The starting design was a nanobody directed at an OmpA family protein from Rhodanobacteraceae. All structures and binding outcomes described here came from computation, not from experiment.

Target sequence: MKLRWTKNSMLTGLILGLMACASSQTAFSTDFSIDAVFFNDGVPAKGGTLDASLVGSNESLQVLKNDADAIKSLKPPHRVKIVGHTDSKECSGKACEALSLRRAELVFNWMVANGVPTSMLLPPEGHGSHEPVASNDIPKGRARNRYVEFQVVPSTPQL

Starting nanobody: QVQLQESGGGLVQPGGSLRLSCAASGDIYSILEMGWYRQAPGHQRELVAVKTKHRGPEYTESVKGRFTISRDNARKMVYLQMNSLKPEDTAVYYCNAEVLVRRSGRLVSEDYWGQGTQVTVSS

Predicted starting complex, target first:
């Protein structure tokens, strides 16, 4: 059972009716996302494997297969940087940099093994716990912060 | 902006079926979780079903075996197939999505809600 009581307090989201015109434009867009994947607490250790480290390994590997297809469809000069992250409690200091880099390296190696040309990829990076997407104070937020993302370079300008 | 739009609610007899749909749109990096909540008059909003991209679906006990959640990740859609409907299923059903969005070059997790769609089960 999830205890996301904050979802109920967000009832002000009833503004969807006012935004209907904007959503009609985006309703015609194709989904092309290069989706993040998420990791279990404190893994991988040195020598650990990707499938043992991913949350929902079978489903996450399918996400990565879709991601690989999306990367292969990119046109020059675009390339993809694979960036790993940690939460702030599974590690500290340089250990977070190392853990986040191991996560990115496992995904990088998997992408190459699954047909992504190395020319489409930049060197993987580990950014430690410096870029949380959610609160590190609660378990669900920490789970969201244990991730690998894909950054398309040069980036598409925000509209 | 990120927006959720629901459809598929209505009036149905006991034992009947409905299929709810929810479309997410806007500048979304990744959809982490989509699901359905419901609220009957005089009650708090409760979880019905939720699906993450990375795990199998979860359901509240009272709907297991009767409701099925599914996602179309390419279309950013979530569906709730509701079979064997009972009067106790009468409620406003809300779509919810937890998404990653890029703000000033960084990813942030944000929650969004639809306006709700009425489901009424009566004889």
């Amino acid at each position: 059972m999830k205890l996301r009581w904050t979802k109920n307090s967000m009832l002000t989201g009833l503004i969807l009716g006012l935004m209907a015109c904007a959503s009609s434009q985006t309703a015609f867009s194709t989904d092309f996302s290069i989706d993040a994947v998420f990791f279990n607490d404190g893994v991988p250790a040195k020598g650990g494997t990707l499938d043992a480290s991913l949350v929902g390994s079978n489903e996450s590997l399918q996400v990565l297969k879709n991601d690989a297809d999306a990367i292969k469809s990119l046109k020059p000069p675009h390339r993809v940087k694979i960036v790993g992250h940690t939460d702030s409690k599974e590690c500290s200091g340089k250990a977070c940099e190392a853990l986040s880099l191991r996560r990115a390296e496992l995904v990088f190696n998997w992408m190459v093994a699954n047909g992504v040309p190395t020319s489409m990829l930049l060197p993987p990076e580990g950014h430690g716990s410096h870029e949380p997407v959610a609160s590190n104070d609660i378990p669900k937020g920490r789970a969201r912060n244990r991730y690998v993302e894909f950054q398309v370079v040069p980036s598409t300008p925000q509209l | 902006q990120v927006q959720l739009q629901e459809s598929g609610g209505g009036l149905v007899q006991p034992g009947g079926s409905l299929r709810l749909s929810c479309a997410a749109s806007g500048d979304i990096y990744s959809i982490l979780e989509m699901g359905w909540y419901r609220q009957a008059p005089g009650h708090q909003r409760e979880l019905v079903a939720v699906k993450t991209k990375h795990r199998g679906p979860e359901y509240t006990e009272s709907v297991k075996g009767r409701f099925t959640i599914s996602r179309d990740n390419a279309r950013k859609m979530v569906y709730l197939q509701m079979n064997s409907l009972k009067p106790e299923d009468t409620a406003v059903y809300y779509c919810n999505a937890e998404v990653l969005v890029r703000r000033s070059g960084r990813l942030v997790s944000e929650d969004y809600w639809g306006q709700g769609t009425q489901v009424t089960v009566s004889s």

Residues are numbered sequentially along each chain, not by an antibody scheme. In the starting model, CDR1 and CDR2 lay against the target's Asp35 to Phe38 stretch, with CDR1 also reaching target Glu149 and Phe150. CDR3 ran along the target's His130 to Val133 loop and the strand bearing Tyr147 and Glu149. Binder Glu33 and Glu98 faced a basic target helix carrying Lys140 and Arg144.

## Round 1: position 30

The first replacement was p.Ser30Asn in CDR1, where the serine hydrogen-bonded to target Asp35. With it, the complex was predicted to be more stable, and the variant became the best design so far.

In a shifted pose, Asn30 kept that bond, packed against Asp35 and added a hydrogen bond to the backbone of target Ala36. The longer amide probably reached polar groups that serine could not.

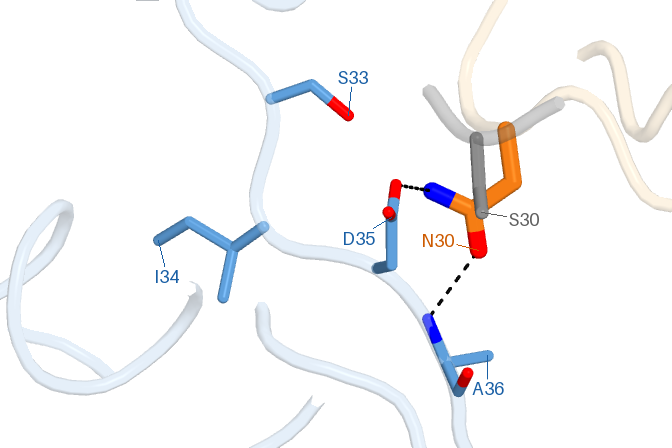
Close-up of p.Ser30Asn beside target Ser33 to Ala36, with the old side chain gray, the new one orange and target residues blue. Here and below, any dashes link polar atoms that lie close in one sampled model; the text goes by what most predictions agree on, which may be fewer bonds.

## Round 2: positions 32 and 54

This round combined p.Leu32Asn/p.His54Phe. In CDR1, Leu32 packed against target Phe38 and Arg144. In CDR2, His54 hydrogen-bonded to the target's Ala36 backbone and touched Phe38, Ser60 and Val63. The predicted binding verdict was strongly unfavorable.

No reliable pose emerged. Lost hydrophobic packing at position 32 was a plausible cause, but this pair could not separate the two effects.

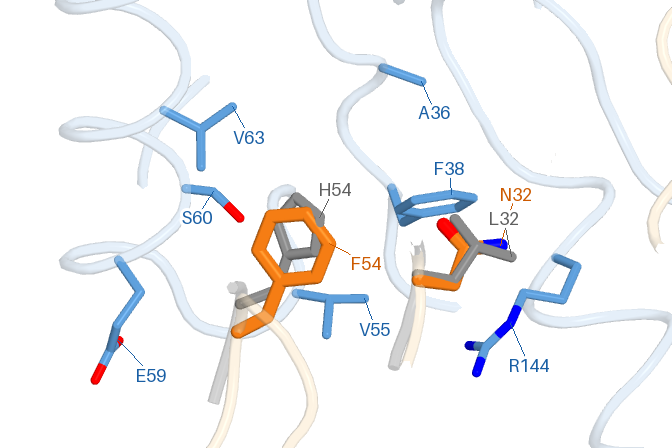
Close-up of p.Leu32Asn/p.His54Phe around target Ala36, Phe38, Ser60 and Arg144.

## Round 3: position 32

The replacement p.Leu32Phe changed only the leucine lying against target Phe38 and Arg144. The variant was expected to be far less able to bind.

It could not be placed with confidence. Since phenylalanine is also hydrophobic, the site probably selected for size and shape as well.

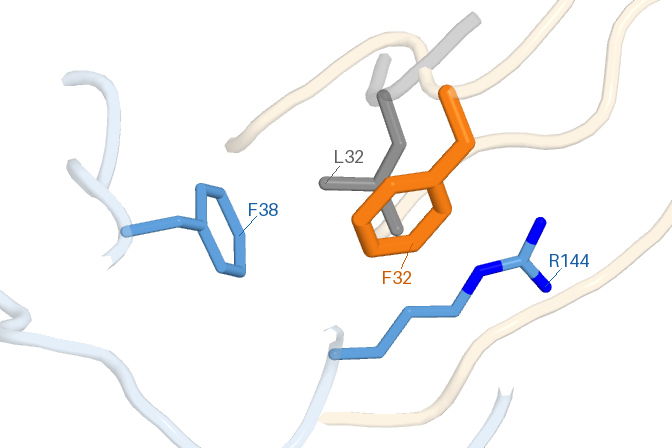
Close-up of p.Leu32Phe with target Phe38 and Arg144.

## Round 4: positions 30 and 54

In p.Asn30Arg/p.His54Phe, the outgoing asparagine had bonded to target Asp35 and Ala36, and the histidine had contacted Ala36, Phe38, Ser60 and Val63. With both changes, the modelled complex was much less stable.

Its arrangement was uncertain. Arginine could in principle pair with Asp35 but may have been too long here, although neither replacement could be blamed individually.

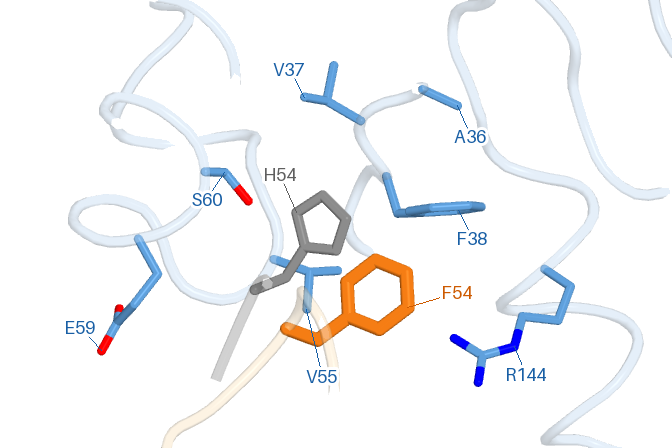
Close-up of p.His54Phe, laid onto the earlier design's pose, near target Ala36, Phe38 and Ser60.

## Round 5: position 107

The replacement p.Leu107Val altered a CDR3 leucine that rested on target Tyr147 and Glu149. The computed verdict on binding was very unfavorable.

No dependable complex was obtained. Valine is shorter and branches nearer the backbone, so it may have failed to reach the strand surface that leucine covered.

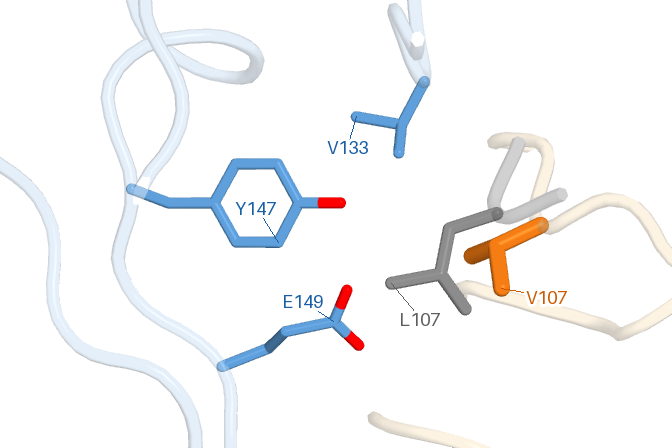
Close-up of p.Leu107Val with target Val133, Tyr147 and Glu149.

## Round 6: position 109

Next came p.Ser109Phe in CDR3, where the serine's backbone hydrogen-bonded to that of target Val133. This was predicted to leave the nanobody much less able to bind.

The model settled on no credible pose. A backbone bond requires close approach of the chains, which a bulky ring could have obstructed.

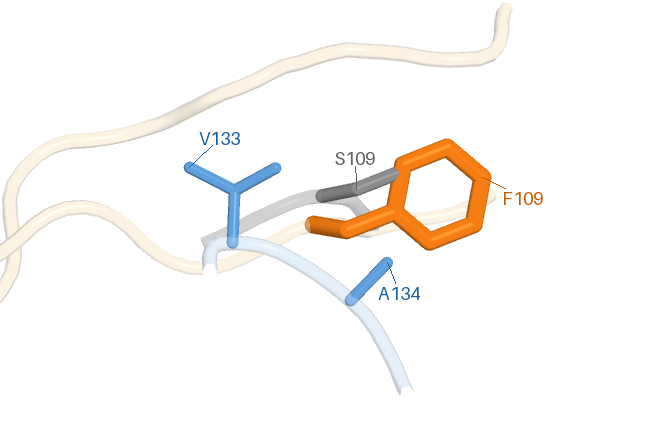
Close-up of p.Ser109Phe, laid onto the earlier design's pose, beside target Val133 and Ala134.

## Round 7: position 98

The replacement p.Glu98Asp shortened a CDR3 residue that formed salt bridges with target Lys140 and Arg144. The resulting complex was expected to be far less stable.

Its placement was unreliable. Because the charge was unchanged, glutamate's extra reach toward the basic helix probably mattered.

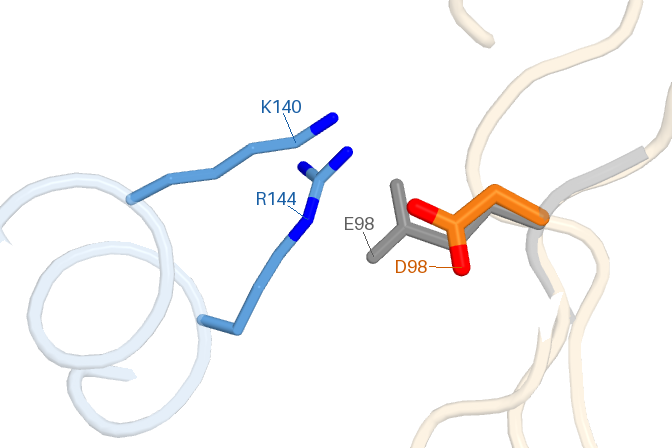
Close-up of p.Glu98Asp, laid onto the earlier design's pose, with target Lys140 and Arg144.

## Round 8: positions 54 and 109

The pair p.His54Phe/p.Ser109Val replaced the histidine contacting target Ala36, Phe38, Ser60 and Val63 and the serine bonded to the target's Val133 backbone. The predicted binding verdict was favorable, and both replacements joined the best design so far.

The pose shifted. Phe54 gave up the Ala36 bond and Val63 contact but still packed against Phe38 and Ser60. Val109 preserved the backbone bond and added packing with target Val133, Ala134 and Arg144, apparently filling space without crowding. Credit could not be divided, but Phe54 was evidently acceptable in this setting, which cast suspicion on its partners in rounds 2 and 4.

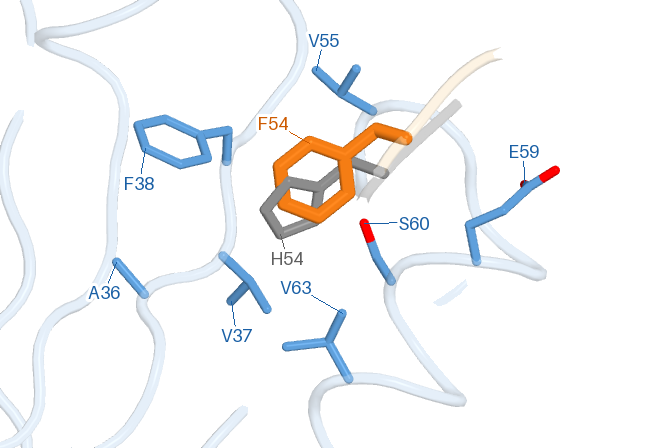
Close-up of p.His54Phe among target Ala36, Phe38, Val55, Ser60 and Val63.

## Round 9: position 29

The replacement p.Tyr29Arg removed a CDR1 tyrosine that hydrogen-bonded to the backbones of target Ile34 and Phe150. The variant was computed to be less able to bind and was set aside.

Arg29 only grazed target Phe28, Asp31 and Ser33. As the pose moved, binder Asn30 lost its bond to Asp35, Lys53 its contact with Val63, and Val109 its contact with Ala134. The rigid tyrosine had probably helped position the whole interface.

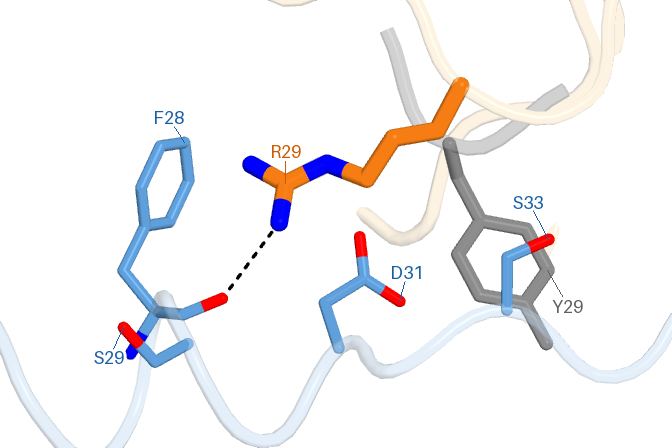
Close-up of p.Tyr29Arg, with the old binder laid onto the new pose, near target Phe28, Ser29, Asp31 and Ser33.

## Round 10: position 107

With p.Leu107Ile, an isomer took the place of the leucine on target Tyr147 and Glu149. The complex was predicted to be much less stable.

No trustworthy pose was found. Isoleucine matches leucine in size but branches early like valine, suggesting that shape mattered beyond volume.

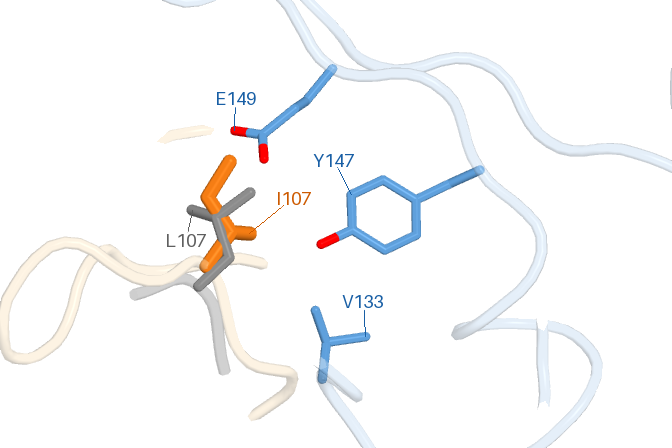
Close-up of p.Leu107Ile, laid onto the earlier design's pose, with target Val133, Tyr147 and Glu149.

## Round 11: position 32

Here p.Leu32Asn was made alone, at the leucine touching target Phe38 and Arg144. The modelled binding verdict was strongly unfavorable.

The nanobody lacked a well-defined position, so this replacement could have sufficed to explain round 2. Together with round 3, it suggested a need for both nonpolar character and a leucine-like fit.

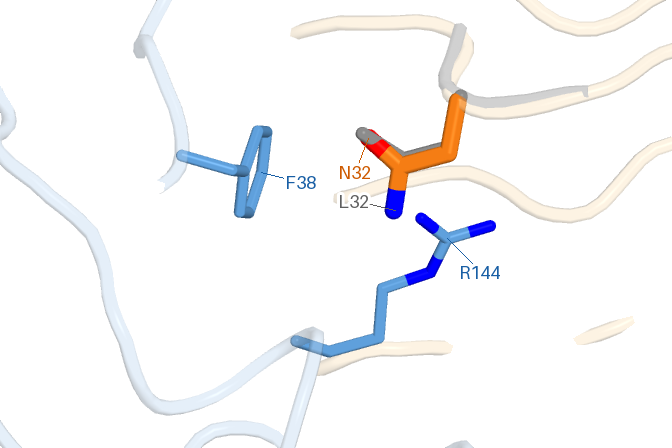
Close-up of p.Leu32Asn, laid onto the earlier design's pose, with target Phe38 and Arg144.

## Round 12: position 107

The replacement p.Leu107Asp put an acid where leucine covered target Tyr147 and Glu149. It was expected to leave the binder far less able to engage the target.

No convincing complex formed in the model. Aspartate probably forfeited leucine's packing, as valine and isoleucine may have, and could also have repelled Glu149.

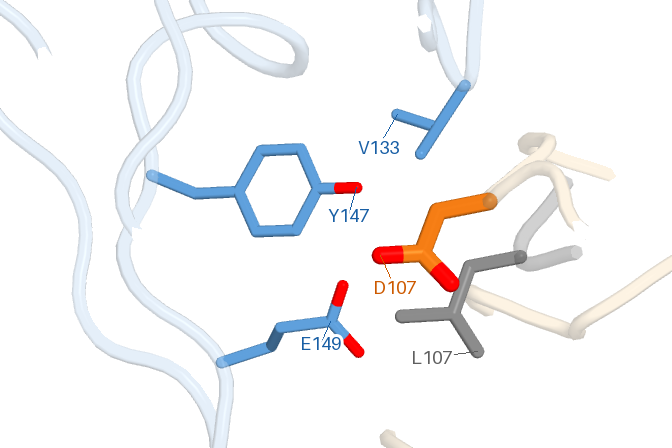
Close-up of p.Leu107Asp, laid onto the earlier design's pose, with target Val133, Tyr147 and Glu149.

## Round 13: position 52

The replacement p.Thr52Ser removed a methyl group from a CDR2 residue with no persistent target contact. The complex was computed to be more stable, making this the best design so far.

Ser52 made no lasting contact either, but the pose changed. Binder Tyr29 gained packing with target Glu149, Asn30 with Ala36, and Lys53 with Phe38. Binder Leu32 lost Arg144, while Glu33 and Lys53 lost salt bridges to Lys140 and Asp35, respectively. These mixed changes did not clearly explain the gain, which may have arisen indirectly through loop conformation.

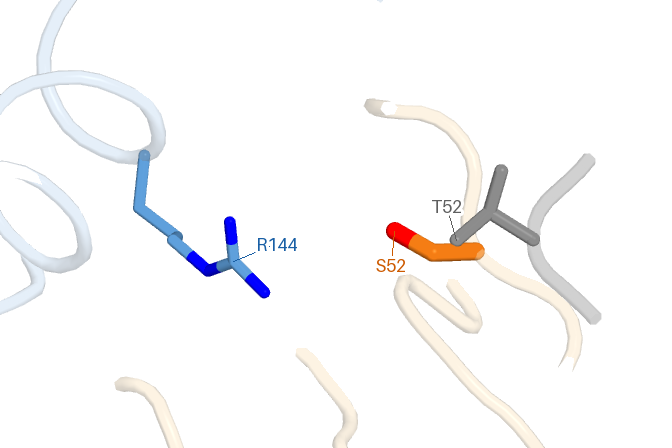
Close-up of p.Thr52Ser with target Arg144.

## Round 14: position 53

The replacement p.Lys53Ile changed a CDR2 lysine that by then packed only against target Phe38. The predicted verdict on binding was favorable, and the replacement was carried forward.

Ile53 kept that contact. In the adjusted pose, binder Tyr29 also packed against target Ala36, and binder Lys76 no longer lay near the like-charged target Lys2. With the Asp35 salt bridge already gone, a nonpolar side chain probably suited the aromatic ring better than an unpaired charge.

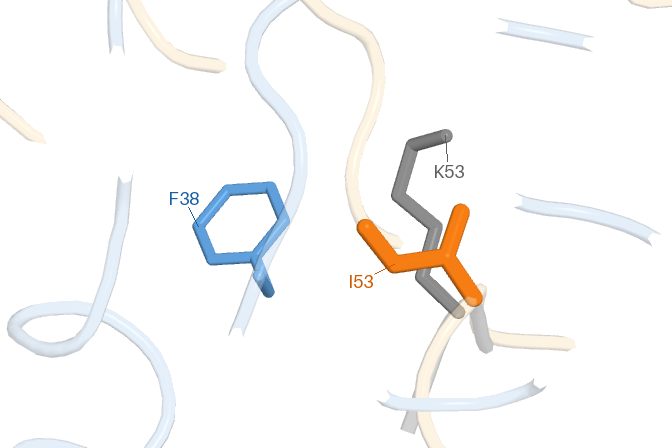
Close-up of p.Lys53Ile, with the old binder laid onto the new pose, beside target Phe38.

## Round 15: position 109

In p.Val109Phe, the outgoing valine had bonded to the target's Val133 backbone and packed against Val133, Ala134 and Arg144. The variant was predicted to be much less able to bind and was not kept.

The pose shifted, and Phe109 retained only Arg144. Loss of the backbone bond supported the inference from round 6 that the ring was too large.

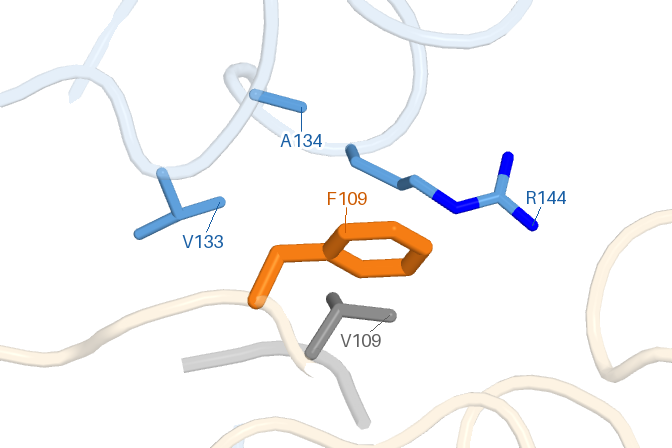
Close-up of p.Val109Phe with target Val133, Ala134 and Arg144.

## Round 16: positions 33 and 54

This round combined p.Glu33Tyr/p.Phe54Gln. In the best design so far, Glu33 in CDR1 formed salt bridges with target Lys2, Arg4, Lys140 and Arg144, while Phe54 packed against Phe38, Val55, Ala143 and Arg144. With both replaced, the complex was expected to be far less stable.

In the altered pose, Tyr33 had no consistent target contact. Gln54 hydrogen-bonded to Ser60 and the Phe38 backbone and packed against both residues and Val55, while binder Leu32 regained Arg144. These gains probably could not offset the lost charge pairing and aromatic packing, though neither replacement was tested alone.

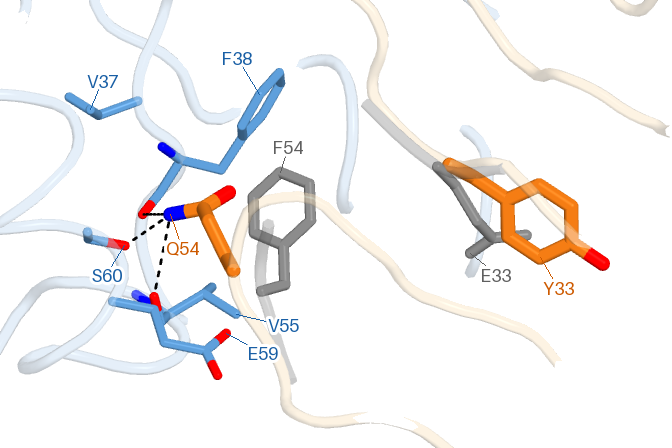
Close-up of p.Glu33Tyr/p.Phe54Gln, with the old binder laid onto the new pose, near target Phe38, Val55 and Ser60.

## The final design

The best design overall came from round 14 and carried p.Ser30Asn/p.Thr52Ser/p.Lys53Ile/p.His54Phe/p.Ser109Val. It had a confidently modelled interface and was predicted to bind far better than the starting nanobody.

Final sequence: QVQLQESGGGLVQPGGSLRLSCAASGDIYNILEMGWYRQAPGHQRELVAVKSIFRGPEYTESVKGRFTISRDNARKMVYLQMNSLKPEDTAVYYCNAEVLVRRSGRLVVEDYWGQGTQVTVSS

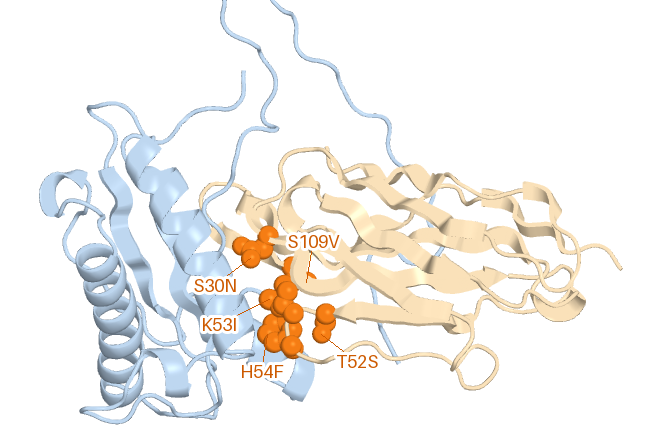
The whole final complex, with the target pale blue, the binder pale orange and side chains differing from the start as orange spheres.

## What the predictions favored

Around target Phe38, the predictions favored a hydrophobic cluster of binder Leu32, Ile53 and Phe54, with serine behind it at position 52. Nearby target backbone groups suited hydrogen bonding by binder Tyr29 and Asn30. Basic target residues, notably Arg4 and Arg144, were matched by glutamates at binder positions 33 and 98. Along CDR3, the models favored Leu107 over target Tyr147 and Glu149, Arg102 paired with Glu149, and a compact valine at 109 that preserved the backbone bond to target Val133.

The predictions argued against polar or aromatic replacements at binder position 32, arginine at 29, a shorter acid at 98, early branching or negative charge at 107, and a large ring at 109. Arginine at 30, tyrosine at 33 and glutamine at 54 were disfavored only in combinations, so their individual effects remained uncertain.